# Nanobody substitutions against a bacterial GIY-YIG domain protein

The target is a bacterial GIY-YIG domain-containing protein, or possibly one domain of it: MKEGYVYILANSKRTVLYTGVTSDLLQRVFDHKKGQGCEFSKKYNTYYLMYYDIHQTMYEAITREKQIKKWNREWKVNLIRSINPTMKDFWNEILPDGRMHF

The starting binder is a nanobody (VHH): EVQLLESGGGEVQPGGSLRLSCAASGFTLSDGFMSWYRQAPGKQREWVSTITNSGKTAYAESVKGRFTISRDNAKNTLYLQMSSLRAEDTAVYYCARQSKSGGVRGPEAVDVWGQGTLVTVKP

Computed backbone of the complex, before any changes:
């Protein structure tokens, strides 16, 4: 069973949010940043990682993604701010640090 | 009986290092995700690091590059090597077995907690 990641992206002004799920968070966020992620992200420029979580299976990650997608914006923002109060891009948190964590 | 017992906490100067250990009994550490959390006085418990059953590791940004999670499957023991310690790392550190159904950041992420070990970084 493969780990699953649920994540939330935002545009530069943090006015548009995108919720997704993936088995490879680093590659998926990189694809979004290159404009190769999905049509929504390309159209609304949701390239900045606001939130992610790690689930033991893709099934659990997909289940969580579906829950979050039903939330209004206020609930999604509250979730983001619970771990990212400044709404900074978490890209550095998911990068292998300079000493690589494989 | 499932148990987690942390050790290795203590007082340390800024820039110092400590290694925390967590002895597990009643289950096999490598069968699921294992994590460290910490709780500073007056703050909520926060995720620090996770090692997956396959051995992949993840870290909160505040500790990335300074802390290393590892395990010894033969000893059924989880470790957290902490270096370049700062005053803001002062907290009770908890070893945790992750719930199968939750993520590492949400409520109900953890199904077994250790008792905690105190790390104090002097100002």
């Amino acid at each position: 069973m493969k780990e699953g990641y649920v994540y939330i992206l935002a545009n530069s002004k943090r006015t548009v949010l995108y919720t997704g799920v993936t088995s490879d968070l680093l590659q998926r966020v990189f694809d979004h940043k290159k404009g190769q992620g999905c049509e929504f992200s390309k159209k609304y420029n949701t390239y900045y990682l606001m939130y992610y979580d790690i689930h033991q299976t893709m099934y659990e990650a997909i289940t969580r993604e579906k829950q979050i997608k039903k939330w209004n914006r206020e609930w999604k923002v509250n979730l983001i701010r619970s771990i990212n109060p400044t709404m900074k891009d978490f890209w550095n948190e998911i990068l292998p640090d300079g000493r690589m964590h494989f | 009986e499932v148990q987690l017992l942390e050790s290795g906490g203590g007082e340390v100067q800024p820039g110092g290092s400590l290694r925390l250990s967590c002895a597990a009994s009643g289950f096999t550490l490598s069968d699921g995700f294992m994590s460290w959390y910490r709780q500073a006085p007056g703050k909520q418990r926060e995720w620090v690091s996770t090692i997956t059953n396959s051995g992949k590791t993840a870290y909160a940004e505040s500790v990335k590059g300074r802390f290393t999670i590892s395990r010894d499957n033969a000893k059924n023991t989880l470790y957290l090597q902490m270096s370049s310690l700062r005053a803001e790392d002062t907290a009770v550190y908890y070893c945790a077995r992750q719930s199968k159904s939750g993520g590492v950041r949400g409520p109900e992420a953890v199904d077994v907690w250790g008792q905690g070990t105190l790390v104090t970084v002097k100002p």

Residues are numbered sequentially along each chain, not by an antibody scheme. Every structure and every effect on binding described here is computed rather than measured.

The site centers on a target strand running through Y52, D53, I54 and H55, followed by Q56 in a loop. The nanobody's CDR3 loop lies along this stretch, and its CDR1 residue F33 rests against target E3, I54, H55 and Q56. CDR2 makes polar contacts with target E3, while the binder's framework residues E61 and K64 reach a patch around target K88, N92 and E93. Each mutant is made from, and compared with, the working design, meaning the best design so far.

1. G32E puts a glutamate in CDR1, replacing a glycine that only grazes target Q56. The calculation strongly disfavors this mutant, and the glycine stays. The complex cannot be modelled with confidence, so there are no new contacts to interpret. A large charged group may fit poorly beside binder F33, or the loop may need the backbone freedom of glycine.

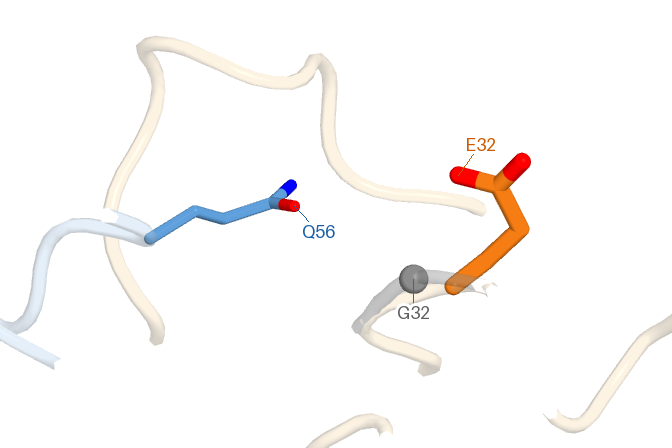
G32E near target Q56, with the mutant laid onto the earlier design's pose, the old side chain in gray, the new one in orange and target residues in blue. In every panel, a dashed line is a polar contact in that particular model; some don't hold up in repeat predictions, and the text doesn't count them.

2. R105Q replaces a CDR3 arginine that hydrogen-bonds to target Y52 and D53, lies against both and against I83, and forms a salt bridge with target E93. The mutant scores below the working design and is set aside. The binder shifts, and glutamine keeps contact with target D53, I83 and the backbone of Y52, but loses the Y52 side chain and the salt bridge. The framework also gives up some contact with target E93. Arginine's reach and positive charge probably both matter here.

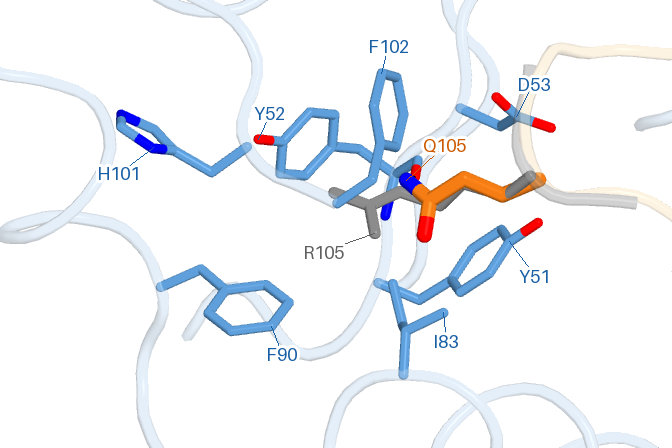
R105Q among target residues including Y52, D53, I83 and F90.

3. R105S exchanges the same arginine, with its links to target Y52, D53, I83 and E93, for a small polar residue. It comes out far behind in the prediction, so arginine remains. No reliable placement of the binder emerges. Serine is presumably too short to preserve even the packing that glutamine manages.

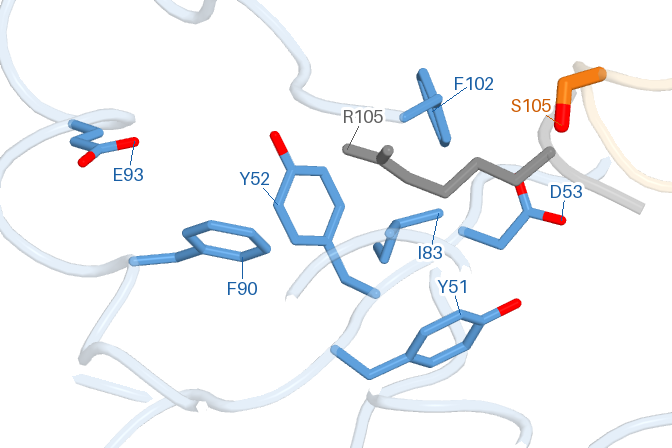
R105S with nearby target residues including Y52, D53, I83 and E93.

4. Y59R and Q98T are made together. In CDR2, Y59 has only marginal contact with target Y52 and E93, while in CDR3, Q98 hydrogen-bonds to target Q56 through its backbone. The pair is favored by the calculation and enters the working design. R59 is as loosely engaged as the tyrosine, and T98 keeps the backbone bond. Hydrogen bonds from binder K64 to target E93 and from binder K100 to target Q56 disappear. These contacts do not explain the gain, and neither substitution can be credited alone.

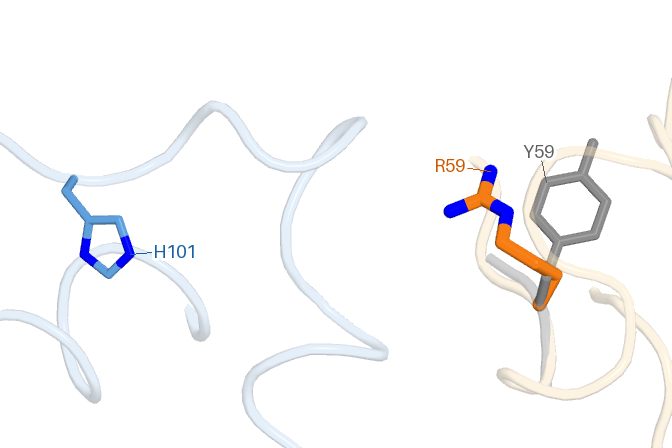
Y59R, drawn with target H101.

5. G103P places proline in CDR3, where glycine brushes target D53, I54 and H55. The prediction puts this mutant behind, and it is dropped. The binder changes position, with proline lightly touching target Y51 and D53, and framework E61 loses its contacts with target E93. Proline restricts the backbone and adds bulk, so the loop may depend on glycine's flexibility or small size to sit properly.

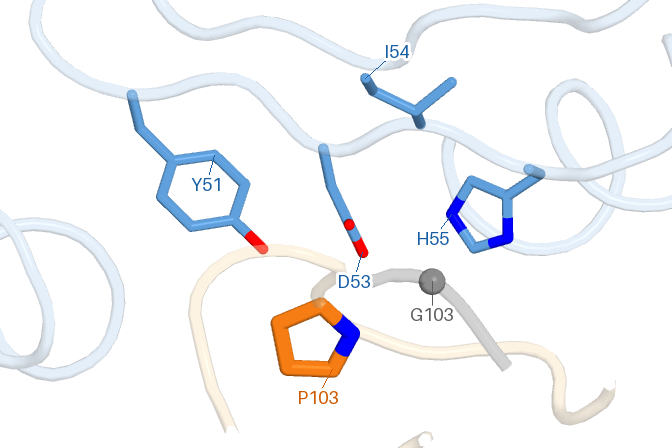
G103P beside target Y51, D53, I54 and H55.

6. S54K introduces a positive charge in CDR2, at a serine that only skims target E3 in the current model. The mutant scores about level with the working design, which keeps its serine. Lysine makes a glancing contact with target M1 and forms no salt bridge with E3. An opposite charge nearby seems to offer little unless the side chains actually pair.

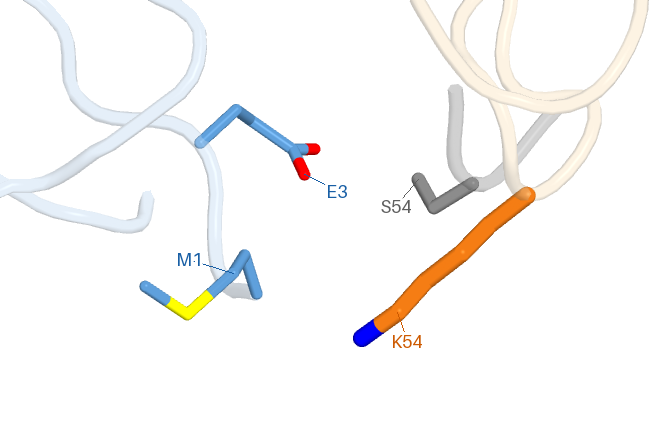
S54K near target M1 and E3.

7. K100T shortens a CDR3 lysine that has faint contact with target Q56 and E60. The calculation shows no real preference, and the substitution is not carried forward. Threonine settles against target Q56, but that packing appears to be worth about as much as whatever the lysine provides.

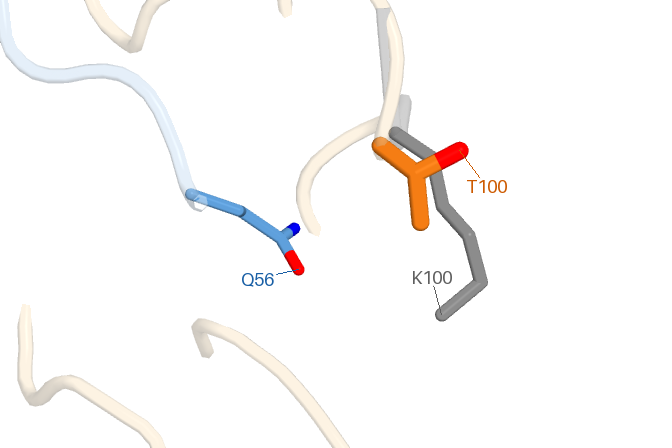
K100T next to target Q56.

8. A58L enlarges a CDR2 alanine that just reaches target I54. This mutant comes out ahead in the prediction and becomes the working design. Leucine packs against target Y5 and I54, and binder K56 gains a hydrogen bond to target Y5. The likely reason is hydrophobic fit: an aromatic ring and an aliphatic side chain offer a nonpolar surface that leucine can cover and alanine's methyl group cannot.

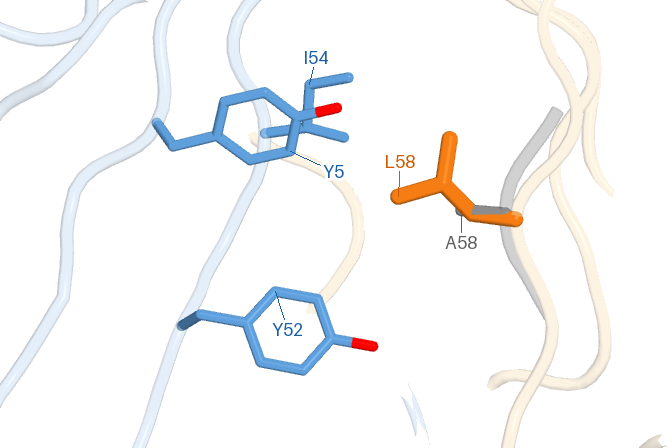
A58L with target Y5, Y52 and I54.

9. G103S adds a small polar side chain to the CDR3 glycine, whose backbone now hydrogen-bonds to target H55. The result scores below the working design, so glycine is retained. Serine touches and hydrogen-bonds to target D53, and binder T52 and S54 gain bonds to target E3. However, binder K56 loses its salt bridge with target E3, and binder T98 its backbone bond to target Q56. As with proline, a side chain here seems to disturb the fit elsewhere.

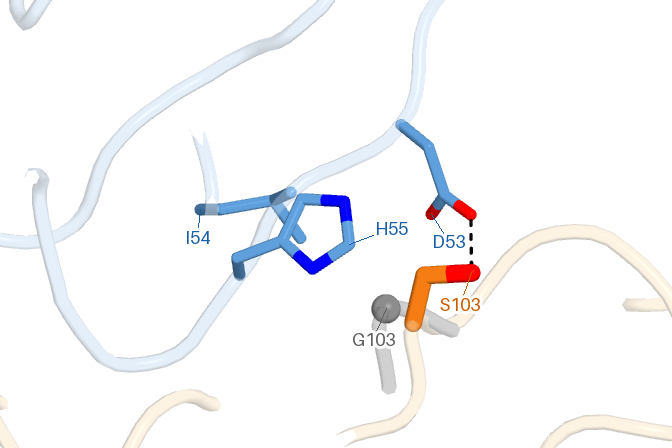
G103S alongside target D53, I54 and H55.

10. T98Y brings an aromatic ring to a CDR3 position whose backbone bonds to target Q56. The mutant is heavily disfavored by the calculation and is discarded. Tyrosine retains only slight contact with target Q56, without the hydrogen bond. Binder K56 also loses its salt bridge to target E3, although K64 of the framework gains packing on target E93. Glutamine and threonine both allow the backbone bond, which suggests that the ring is too bulky for this loop arrangement.

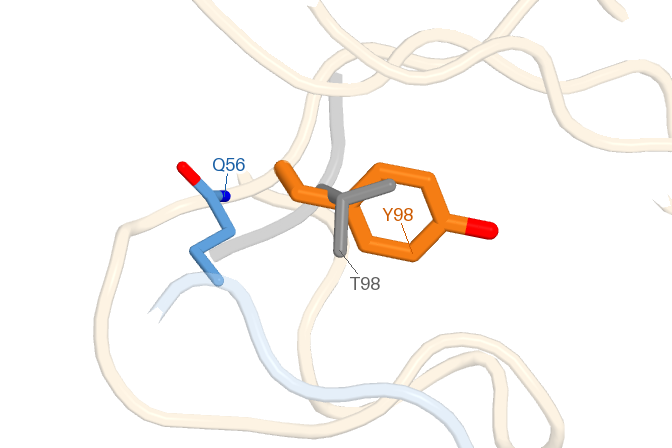
T98Y near target Q56.

11. A109G removes the methyl group from a CDR3 alanine that has no consistent contact with the target. The mutant scores above the working design and takes its place. Glycine makes no steady contact either, but the backbones of binder S101 and G102 now hydrogen-bond to target H55, and binder E61 no longer sits close to the like charge of target E93. The effect is probably indirect, with added freedom at position 109 letting CDR3 settle against the strand.

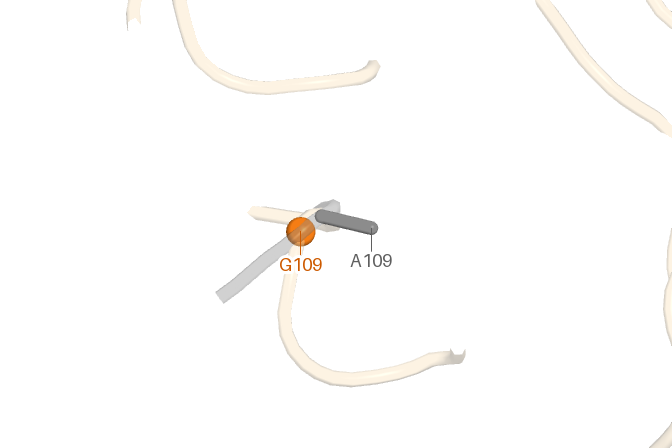
A109G, with no target residue close enough to be drawn.

12. G103D places an acid at the CDR3 glycine, which at this stage lightly contacts target D53, I54 and H55. In the prediction it falls far behind, and the working design is unchanged. Aspartate lies against target I83, and new contacts appear at binder W47, N53 and L58. Meanwhile, binder K56 loses its bond to target Y5, and binder E61 loses its bonds to target K88 and E93. Proline, serine and aspartate all point to a need for glycine, and a negative charge near target D53 may add to the cost.

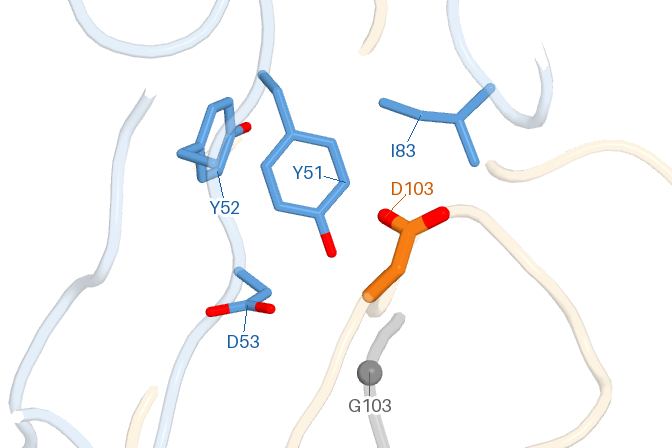
G103D with target Y51, Y52, D53 and I83, the old binder laid onto the new pose.

13. S54T adds a methyl group to the CDR2 serine, which now hydrogen-bonds to target E3. The two designs come out about even in the prediction, and serine stays. Threonine makes only passing contact with target E3, and binder K64 loses its packing on target D97. Together with the lysine mutant, this suggests that the serine's hydrogen bond contributes little.

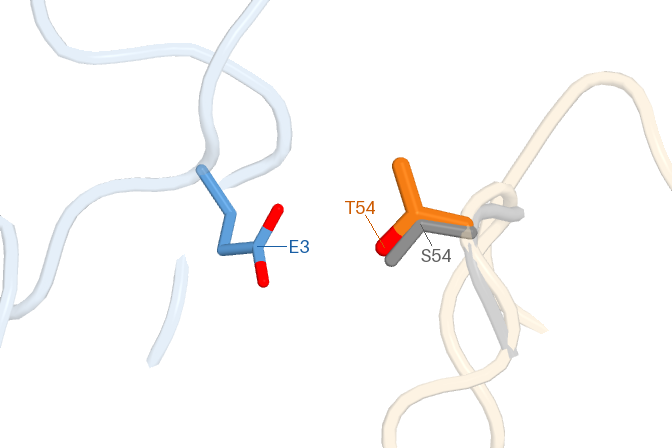
S54T beside target E3.

14. G102S and R105Y alter CDR3 in two places. G102 bonds through its backbone to target H55, and R105 engages target Y52, D53, I83 and E93. The double mutant scores far below the working design, and neither substitution is kept. S102 loses the backbone bond, while Y105 packs against target D53 and I83 without arginine's hydrogen bonds or salt bridge. Framework bonds to target N92 and E93 also go. Losing arginine is a plausible cause, given the earlier mutants at 105, but its share cannot be separated from that of G102S.

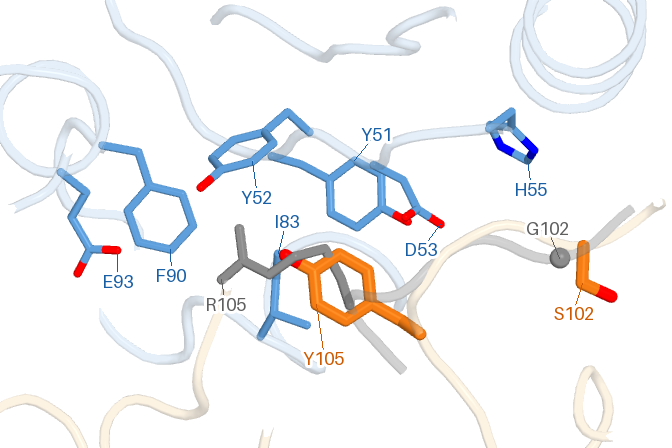
R105Y and G102S among target residues including Y52, D53, H55, I83 and E93.

15. K56R swaps one positive CDR2 residue for another, replacing a lysine that hydrogen-bonds to target Y5. The calculation rates the mutant about equal, so lysine remains. Arginine forms a salt bridge with target E3 instead, and binder E61 comes close to the like charge of target E93. One polar contact appears to be traded for another with little net effect.

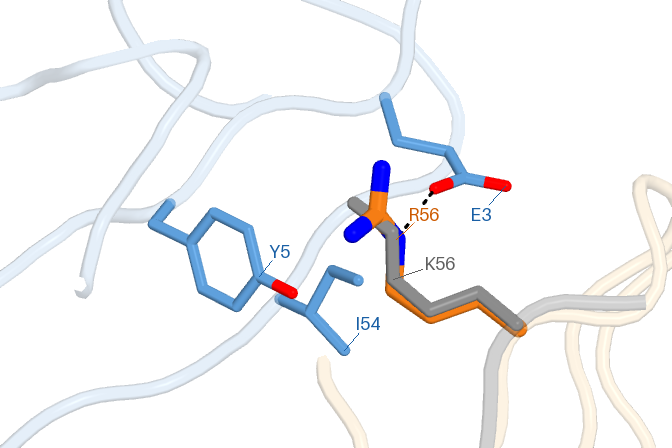
K56R with target E3, Y5 and I54.

16. T52H puts a histidine in CDR2, where threonine rests against target E3 and hydrogen-bonds to it. This mutant comes out behind by a wide margin in the prediction and is not adopted. Histidine makes the same kinds of contact with target E3, and the only loss is the backbone bond from binder G102 to target H55. The ring may crowd its surroundings, but the contacts do not account for so large a drop.

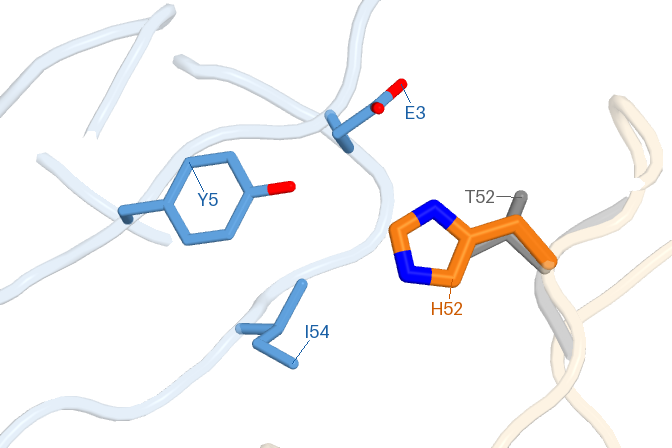
T52H near target E3, Y5 and I54.

17. V104I lengthens a CDR3 valine that sits against target I54 and bonds through its backbone to target D53. The calculation disfavors the mutant, and valine is kept. Isoleucine preserves both contacts, while binder E61 moves near the like charge of target E93. That approach also occurs with K56R at no evident cost, so it is a weak explanation. The space beside target I54 may simply suit valine better.

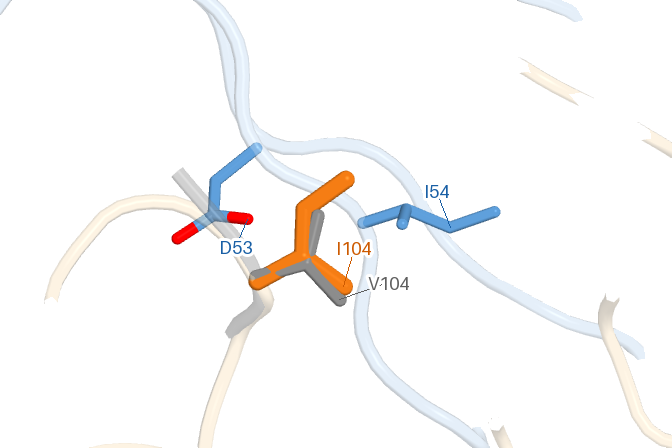
V104I against target D53 and I54.

The best design of the series carries A58L, Y59R, Q98T and A109G. It scores far above the starting nanobody, and its interface is predicted with confidence.

Its sequence is: EVQLLESGGGEVQPGGSLRLSCAASGFTLSDGFMSWYRQAPGKQREWVSTITNSGKTLRAESVKGRFTISRDNAKNTLYLQMSSLRAEDTAVYYCARTSKSGGVRGPEGVDVWGQGTLVTVKP

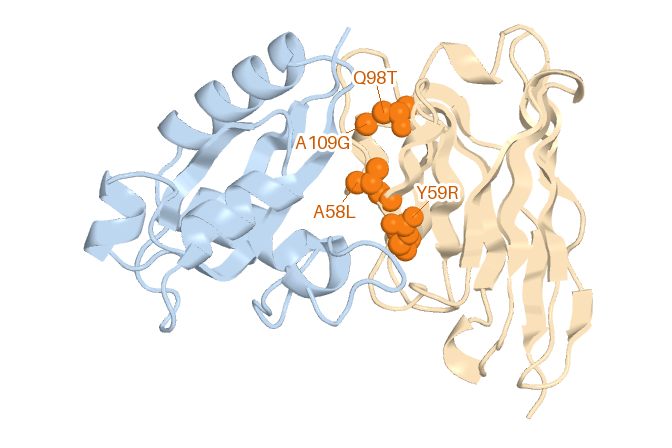
The whole final complex, with the target in pale blue, the binder in pale orange and the side chains that differ from the start as orange spheres.

Against this target, the predictions favor a CDR3 that follows the stretch from target Y52 to Q56 largely through its own backbone. Binder T98 and S99 bond to target Q56, binder S101 and G102 to target H55, and binder V104 and R105 to target D53. Arginine is preferred at 105, where it combines packing on target Y52, D53 and I83 with a salt bridge to E93. Valine is preferred at 104, and glycine at 103 and 109, probably because the glycines let the loop take the shape it needs.

Around that core, the predictions favor leucine at binder position 58 to cover target Y5 and I54, and a compact threonine at 52 against target E3. In the final model, binder R59 pairs with target D97, although its benefit is never separated from that of T98. Binder F33, E61 and K64 also make substantial contacts, but no mutant tests them. Positions 54, 56 and 100 of the binder tolerate the polar or positive replacements tried.

The predictions argue against adding a side chain at binder position 103, especially an acidic one, and against glutamate at 32, the rings tried at 52 and 98, or giving up the arginine at 105. Several of these substitutions keep or add a local contact while bonds elsewhere are lost, so the favored design is one in which CDR3, CDR2 and the framework all stay seated together.